# Antibody design against nitrite reductase small subunit NirD

The binder covers a surface of NirD, from Aliikangiella coralliicola, that is made mostly of loops. One stretch presents arginine next to a run of acidic side chains, and a small hydrophobic patch of proline and isoleucine lies nearby. The binder is an antibody Fv, with residues numbered sequentially along each chain.

Target sequence: MPSENLWTDICDIQDIPPNTGVCAQLNNQQIAIFYLHPEKKLKSIDNFDPIAKASVLSRGIVAEIDGKRVVASPLYKQHFCLDSGRCLQDDEIQVATYQVRMKDNKVQALVIEEEQ

Starting Fv: VH: QVQLVQSGAEVKKTGSSVKVSCKASGYTFNNYIIHWVRQAPGQALEWMGHFDIYEDTTKYNDKFKGRVTLTVDRSMSTAYMELSSLRSEDTAMYYCKTGFGLIAYWGQGTMVTVSS VL: DIVMTQSPDSLAVSLGERATINCKSSQSIKLPGLDKYSLTWYQQKPGQPPKLLIYWASYRQSGVPDRFSGSGSGTDFTLTISSLQAEDVAVYYCQNKRNGVLTFGQGTKVEIK

This is the structural model for those sequences.
């Protein structure tokens, strides 16, 4: 049977300064959520940097490279695309992306329950 | 966690075509790059091409001279590899693969046997 | 484009002894903007898909035993199994990725002497 999807409240939108990230717990996943300006879009990826082996991506610097919005890992300089989750330097390396939205001034993330 | 499940073994005659499917489970199918790699019995791994699902682009190994066609069905989270004008030397195990984090995910392989 | 050449084609090593596999690229495979190399090592056992051992030349994948190590730079790379175990009998492949293209070495078969 297909899994049930559920939007979960994370925080108020005012809790995320422009062009910064916050970390949040989503079930057993630590995610990073970024509020991009001027486009006023939310993006989310894993907080775990698989190269640095540390949950640090929410503290990375948001930038734009070749038309892509990215976060620079604070530890090893690699860039992860906020749309695809790909490492720009080696696209064999990818982090998960998560669906996030703003509703009634809340930041929400979509939980996908996986069958066991 | 990503699983790639491929279609079953095929027995084909020379001159015909085969279409192998690769169904993905887990997050972010639309952000993956799906590579196709084959291995003739007792031989090395050979890259055939990839479909970049995020960019909606393909790249092919020129060795196959246009005999390979890669497609995806995003609603079914499934990638396809079609190899036309089959020859006996196309007898091989065919794999799909992708990456998430630092993990290379491989399908279980699809044996294609081409006989006259 | 890039050719990956492994040596030897096969080797036989006594249990508990060191196995050394070499991989040479036809040109530098350094990742732009990083002091890392696009060199991956796979282990493949009969009837199974390849299993990732080492990425970026020297970074061991989670769950891979410590006896596996990778080294090298520029164009010359090595996979070392410090103390060969029975379960290490397999074919080992190096792989490079450049411009979206995967290139594999021809493989090295490791056997128990």
């Amino acid at each position: 049977m297909p899994s049930e999807n559920l939007w979960t409240d994370i925080c108020d939108i005012q809790d995320i300064p422009p062009n910064t990230g916050v970390c949040a717990q989503l079930n057993n996943q630590q995610i990073a959520i970024f509020y991009l300006h001027p486009e006023k879009k939310l993006k989310s990826i894993d907080n775990f940097d698989p190269i640095a082996k540390a949950s640090v991506l929410s503290r990375g610097i948001v930038a734009e490279i070749d038309g892509k919005r990215v976060v620079a890992s604070p530890l090893y300089k690699q860039h992860f695309c906020l749309d695809s989750g790909r490492c720009l330097q080696d696209d064999e390396i990818q982090v998960a992306t998560y669906q996030v939205r703003m509703k009634d001034n809340k930041v929400q993330a979509l939980v996908i329950e996986e069958e066991q | 966690q990503v699983q790639l499940v491929q279609s079953g073994a095929e027995v084909k005659k020379t001159g015909s075509s085969v279409k192998v499917s690769c169904k993905a489970s887990g997050y972010t199918f639309n952000n993956y790059i799906i590579h196709w790699v084959r291995q003739a019995p007792g031989q090395a791994l050979e890259w055939m091409g990839h479909f970049d699902i995020y960019e909606d682009t393909t790249k092919y190994n020129d060795k196959f001279k246009g005999r390979v066609t890669l497609t995806v069905d995003r609603s079914m989270s499934t990638a396809y590899m079609e190899l036309s004008s089959l020859r006996s030397e196309d007898t091989a195990m065919y794999y799909c693969k992708t990456g998430f984090g630092l993990i290379a995910y491989w399908g279980q392989g699809t044996m294609v046997t081409v006989s006259s | 484009d890039i050719v990956m050449t492994q040596s030897p084609d096969s080797l036989a090593v006594s249990l508990g002894e060191r196995a050394t596999i070499n991989c040479k690229s036809s040109q530098s495979i350094k990742l732009p903007g990083l002091d890392k190399y696009s060199l991956t090592w796979y282990q493949q056992k009969p009837g199974q898909p390849p299993k990732l051992l080492i990425y970026w030349a020297s970074y061991r994948q989670s769950g891979v035993p410590d006896r596996f190590s990778g080294s090298g730079s520029g164009t010359d790379f090595t996979l070392t199994i410090s103390s060969l175990q029975a379960e290490d009998v397999a074919v080992y492949y190096c792989q490079n990725k450049r411009n979206g293209v995967l290139t594999f070495g021809q493989g090295t078969k490791v056997e128990i002497k």

All structures here are predictions, and each outcome comes from comparing modelled interfaces, with nothing measured. Every design is compared with the reference, the best design up to that point, which is initially the starting Fv.

## Light CDR1 and heavy CDR3

With light L34A, computed binding goes down sharply. Light L34 rests against target Q89, whereas the alanine design cannot be placed on the target with confidence. The methyl group may be too short to support this edge of the interface, though no reliable pose exists to check that. The reference stays.

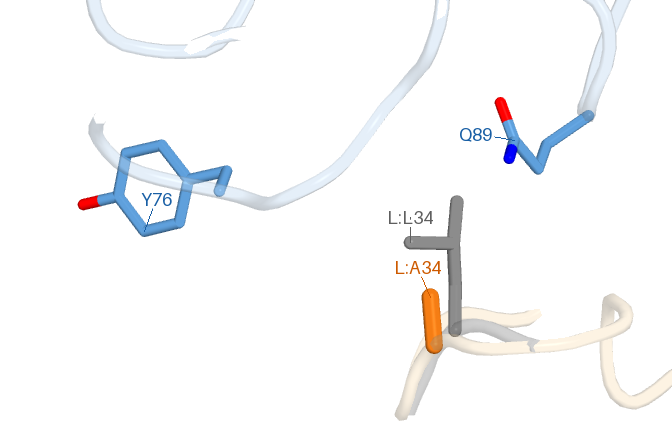
Light L34A, overlaid on the reference pose near target Y76 and Q89, with the old side chain gray, the new one orange and target residues blue. The close-ups each come from a single predicted structure, whose polar contacts are dashed; the description keeps to bonds found in a majority of the models.

The heavy L102F design is expected to be a much weaker binder and is dropped. Heavy L102 sits against the hydrophobic patch of target P50, I51 and I93, and with phenylalanine the predicted pose becomes unreliable. Both side chains are nonpolar, so the likely problem is shape: a broad, rigid ring may not fit where a branched chain does.

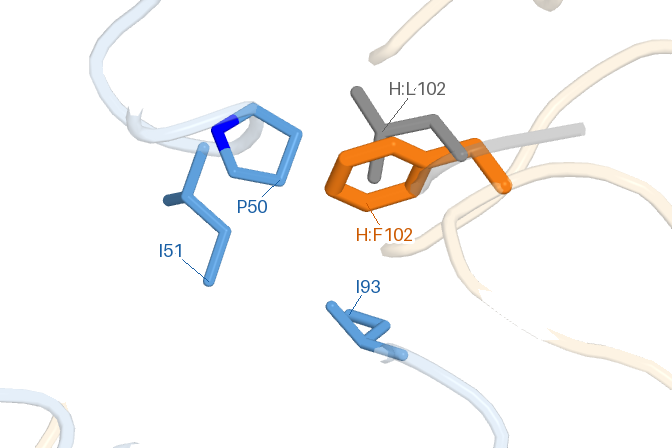
Heavy L102F with target P50, I51 and I93.

## Heavy CDR1 and its neighbours

Combining heavy N31H and heavy D52E makes computed binding go down, so neither is kept. Histidine retains the asparagine's contacts and adds hydrogen bonds to the backbone of target D83 and S84. Glutamate preserves the salt bridge to target R86, but its longer chain brings negative charge close to target D91. Heavy Y27, heavy T28 and light L31 also lose contacts. Repulsion is a plausible cause, although the two replacements cannot be judged separately.

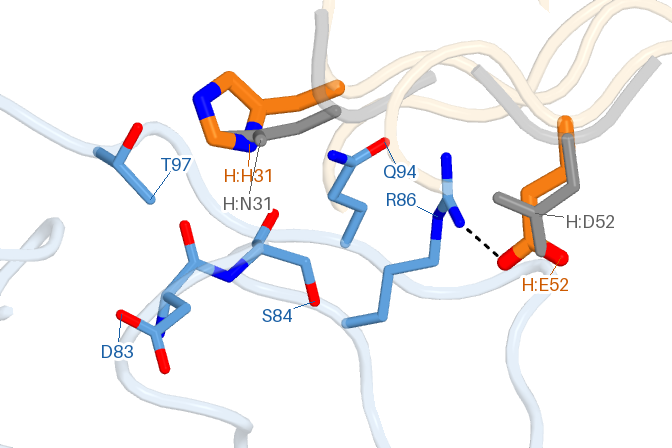
Heavy N31H and D52E with target D83, S84, R86, Q94 and T97.

Heavy Y32L together with heavy I33V leaves computed binding about the same. Leucine keeps the hydrogen bond to target R86, which comes from the binder's backbone and needs no ring. The shorter valine only grazes R86 and gives up the isoleucine's packing on target D91. Meanwhile, heavy Y27 shifts from target I112 toward V95 and A96, and the backbone of heavy G99 bonds to target Q94. Gains and losses may cancel, and the reference stands.

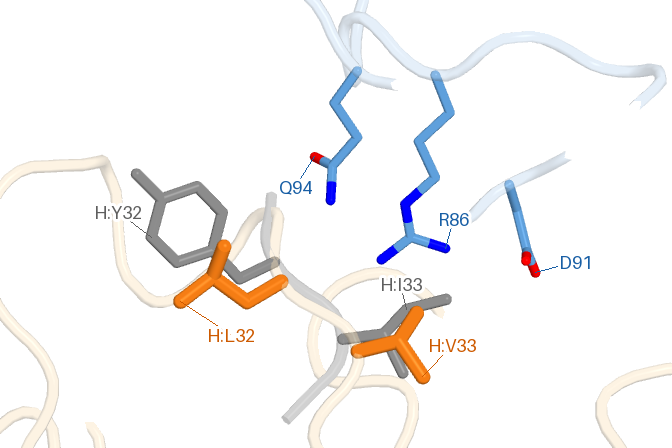
Heavy Y32L and I33V with target R86, D91 and Q94.

Heavy Y27R is expected to give a stronger binder and becomes the reference. Arginine still lies against target I112 but lacks the tyrosine's hydrogen bond to that residue's backbone. Elsewhere, heavy G99 gains a backbone hydrogen bond to target Q94 and heavy F100 settles against it, while a few contacts with target S84, R86 and D90 disappear. The benefit may come from this reseating of heavy CDR3, since the arginine's own contacts do not explain it.

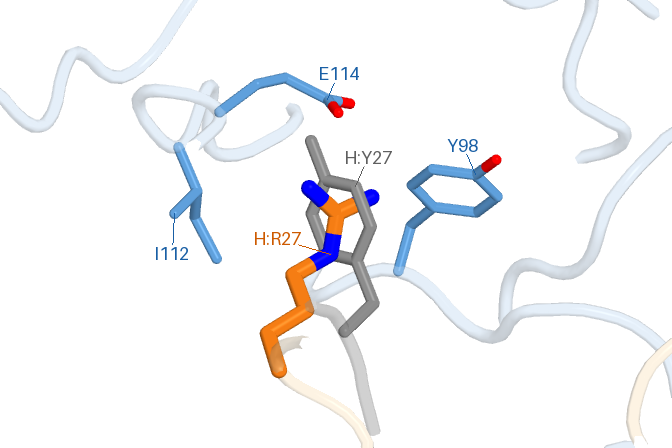
Heavy Y27R with target Y98, I112 and E114.

Computed binding holds steady with heavy N31G plus light L34I, and the pair is not carried forward. In this reference, heavy N31 bonds to target R86 and Q94 through its backbone, which glycine can do as well. Isoleucine, the same size as leucine, continues to pack against target Q89.

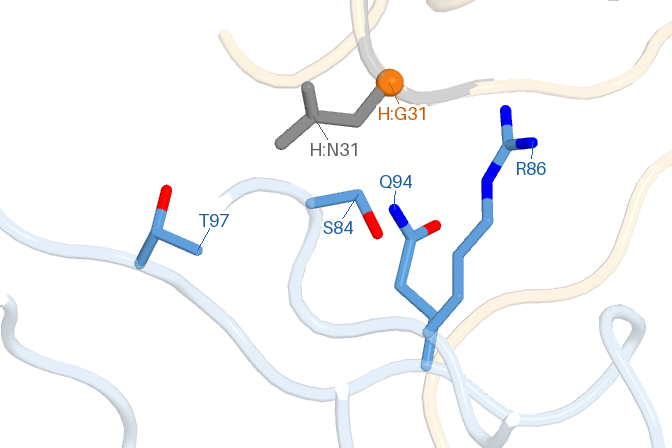
Heavy N31G with target S84, R86, Q94 and T97.

## Around the target's acidic loop

Computed binding goes up with light Y55R, which joins the reference. Tyrosine at this framework position merely brushes target P50, I51 and K53, whereas arginine packs against target I93. Light Y59 also gains a hydrogen bond to target K53, although heavy H35 loses its bond to target E92 and light W56 its packing on target D90. The long, flexible chain probably fits better, and its positive charge may suit the acidic surroundings.

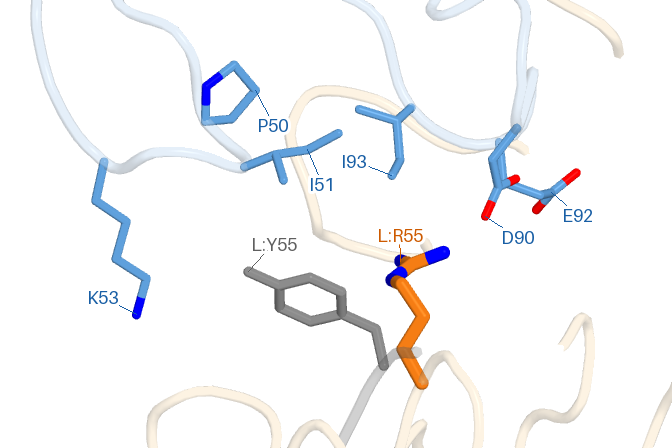
Light Y55R with target P50, I51, K53, D90, E92 and I93.

A design carrying heavy R27E and heavy K97R shows no real change in computed binding, so the reference remains. Glutamate loses the packing on target I112 and sits near the like charge of target E114. Arginine maintains the lysine's salt bridge with target E92. That the pair tolerates a charge reversal suggests that positive charge at heavy 27 is not essential.

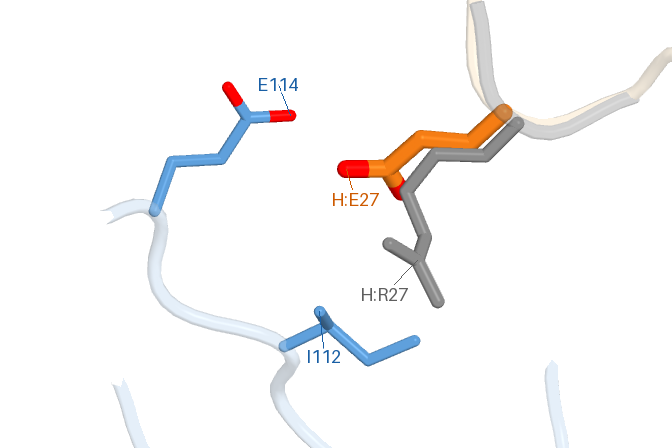
Heavy R27E with target I112 and E114.

Heavy K97F is predicted to bind about as well as the reference and is not adopted. The salt bridge to target E92 disappears, and the ring hardly reaches that residue. Heavy H35 regains its hydrogen bond to E92, which may compensate. A salt bridge that looks central can thus be dispensable in the model.

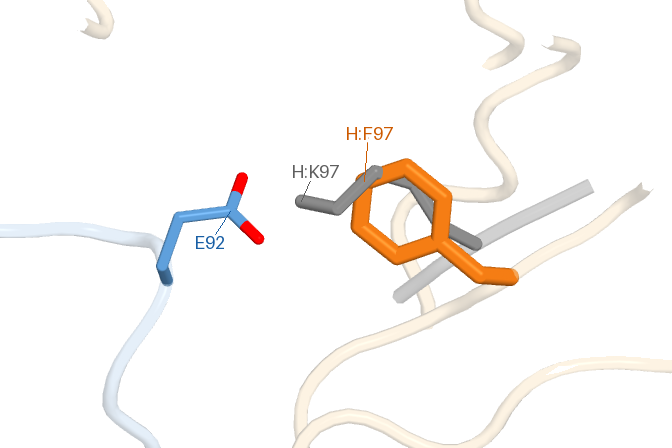
Heavy K97F with target E92.

## The CDR1 and CDR2 loops of both chains

Heavy N31R with light P32K is expected to make a weaker binder, and both are discarded. Arginine keeps the asparagine's contacts with target S84, R86, Q94 and T97 and adds a hydrogen bond to the backbone of target D83. Lysine, like the proline before it, only skims target Q89. These contacts do not account for the decline. Bulk at heavy 31 or the loss of proline's rigidity could each contribute.

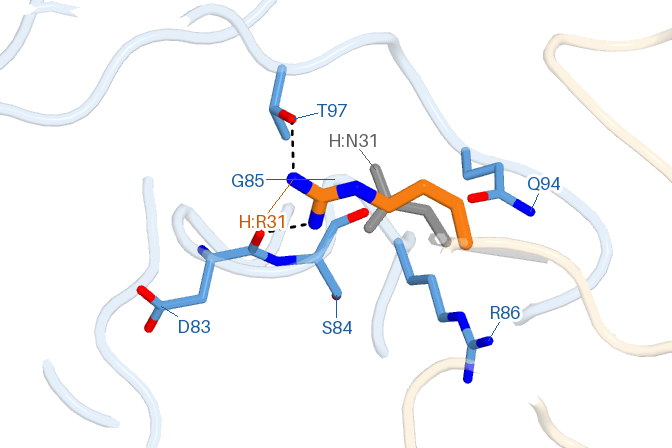
Heavy N31R with target D83, S84, G85, R86, Q94 and T97.

For light L34N, computed binding is essentially unchanged, as is the reference. Leucine here packs against target K77, Q78 and Q89, while asparagine makes only glancing contact with Q78 and Q89. Light R55 gains a salt bridge to target D90 and heavy N31 a hydrogen bond to the backbone of target S84, while heavy R27 leaves target I112. Alongside the alanine and isoleucine designs, this suggests that size matters more than hydrophobicity at light 34, though the references differ.

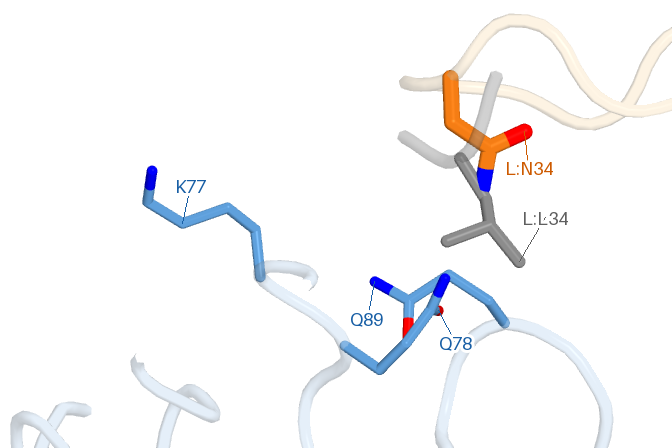
Light L34N with target K77, Q78 and Q89.

Pairing heavy T28N with heavy Y54F makes computed binding go up, and this design becomes the reference. Threonine has no consistent target contact in the preceding reference. Asparagine packs against target A96 and hydrogen bonds to target T97, including its backbone, as an amide is well suited to do. Phenylalanine covers target D83 and S84 just as tyrosine does, and heavy R27 loses contact with target I112. The new bonds are a plausible explanation, but neither replacement is tested alone.

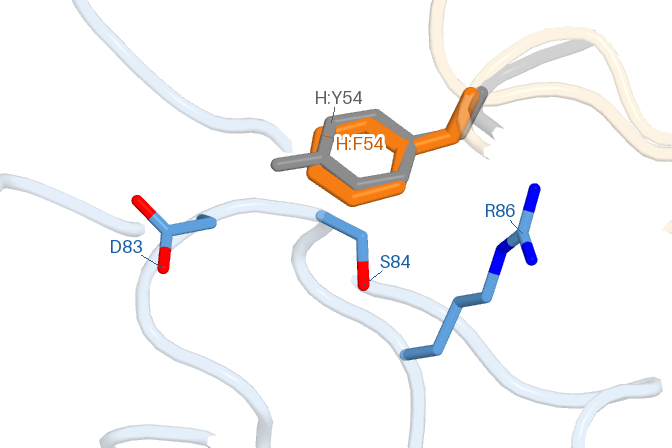
Heavy Y54F with target D83, S84 and R86.

Light Y59W brings no clear change in computed binding and is left out. Tryptophan keeps the packing against target K53 without the tyrosine's hydrogen bond, and heavy N31 loses its backbone bond to target Q94. An aromatic face against the lysine appears to be enough.

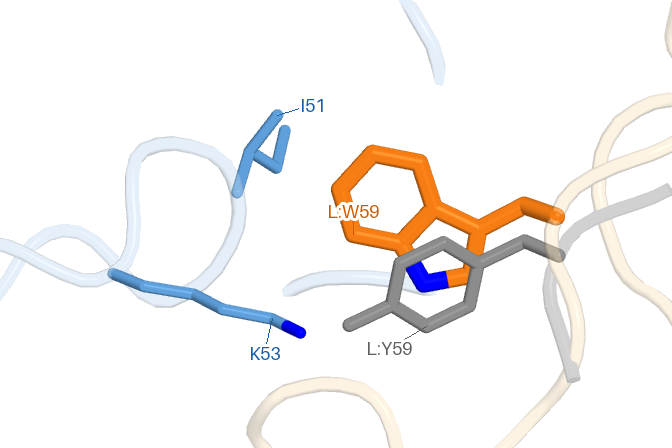
Light Y59W with target I51 and K53.

Under heavy Y32D, computed binding goes down, so tyrosine stays. The backbone hydrogen bond to target R86 survives, leaving the drop unexplained by contacts. Since leucine is tolerated here alongside heavy I33V, the position may need nonpolar bulk that a short, charged side chain cannot supply.

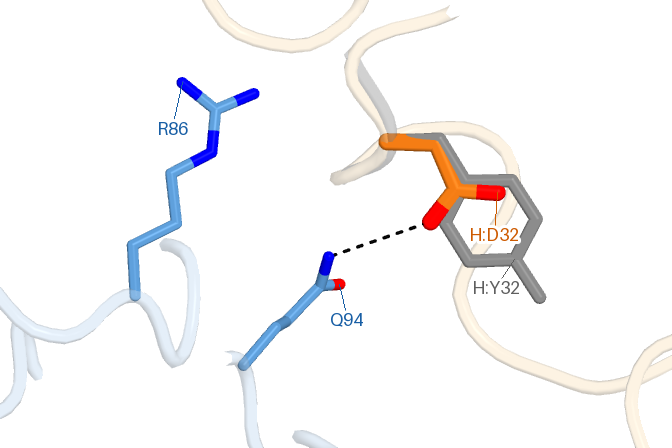
Heavy Y32D with target R86 and Q94.

The light L31V design is expected to be neither a stronger nor a weaker binder, and it is not kept. Valine trades the leucine's packing on target D90 for packing on target Q89, and heavy H35 gains a hydrogen bond to target E92. Either branched side chain seems to serve.

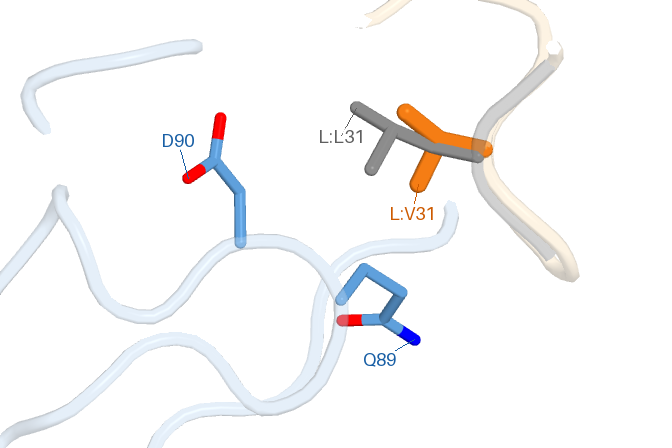
Light L31V with target Q89 and D90.

## The resulting interface

The best design carries heavy Y27R, T28N and Y54F with light Y55R. It is expected to be a much stronger binder than the starting Fv, and its interface is modelled with confidence.

Final Fv: VH: QVQLVQSGAEVKKTGSSVKVSCKASGRNFNNYIIHWVRQAPGQALEWMGHFDIFEDTTKYNDKFKGRVTLTVDRSMSTAYMELSSLRSEDTAMYYCKTGFGLIAYWGQGTMVTVSS VL: DIVMTQSPDSLAVSLGERATINCKSSQSIKLPGLDKYSLTWYQQKPGQPPKLLIRWASYRQSGVPDRFSGSGSGTDFTLTISSLQAEDVAVYYCQNKRNGVLTFGQGTKVEIK

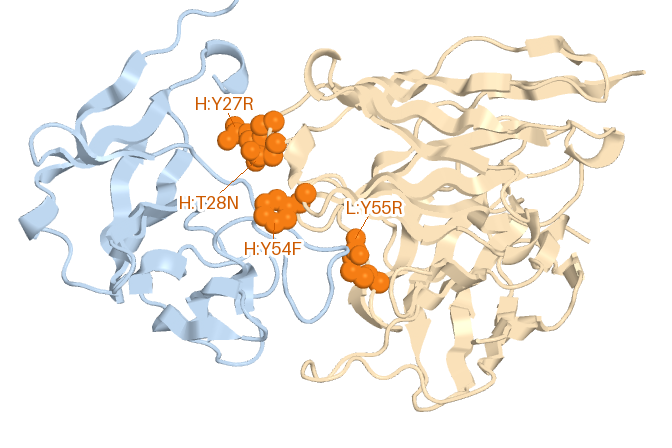
The whole final complex, with the target pale blue, the binder pale orange and side chains that differ from the start shown as orange spheres.

The predictions favor aliphatic packing on the target's hydrophobic patch, with leucine at heavy 102 and the long chain of arginine at light 55 against target I93, beside light W56. Target R86 is met by heavy D52 and the backbone of heavy CDR1, and target Q94 by backbone bonds from heavy N31 and G101. Light K97 and heavy K97 pair with the acidic loop at target D91 and E92, though the heavy lysine is replaceable.

Around this core, the models favor arginine over tyrosine at heavy 27, and asparagine at heavy 28 against target T97 in combination with phenylalanine at heavy 54. They also support a medium-sized residue at light 34, a bulky uncharged one at heavy 32 and an aromatic one at light 59. They disfavor phenylalanine at heavy 102, alanine at light 34 and aspartate at heavy 32. Larger residues at heavy 31, glutamate at heavy 52 and lysine at light 32 call for caution, since each appears only in a pair predicted to weaken binding.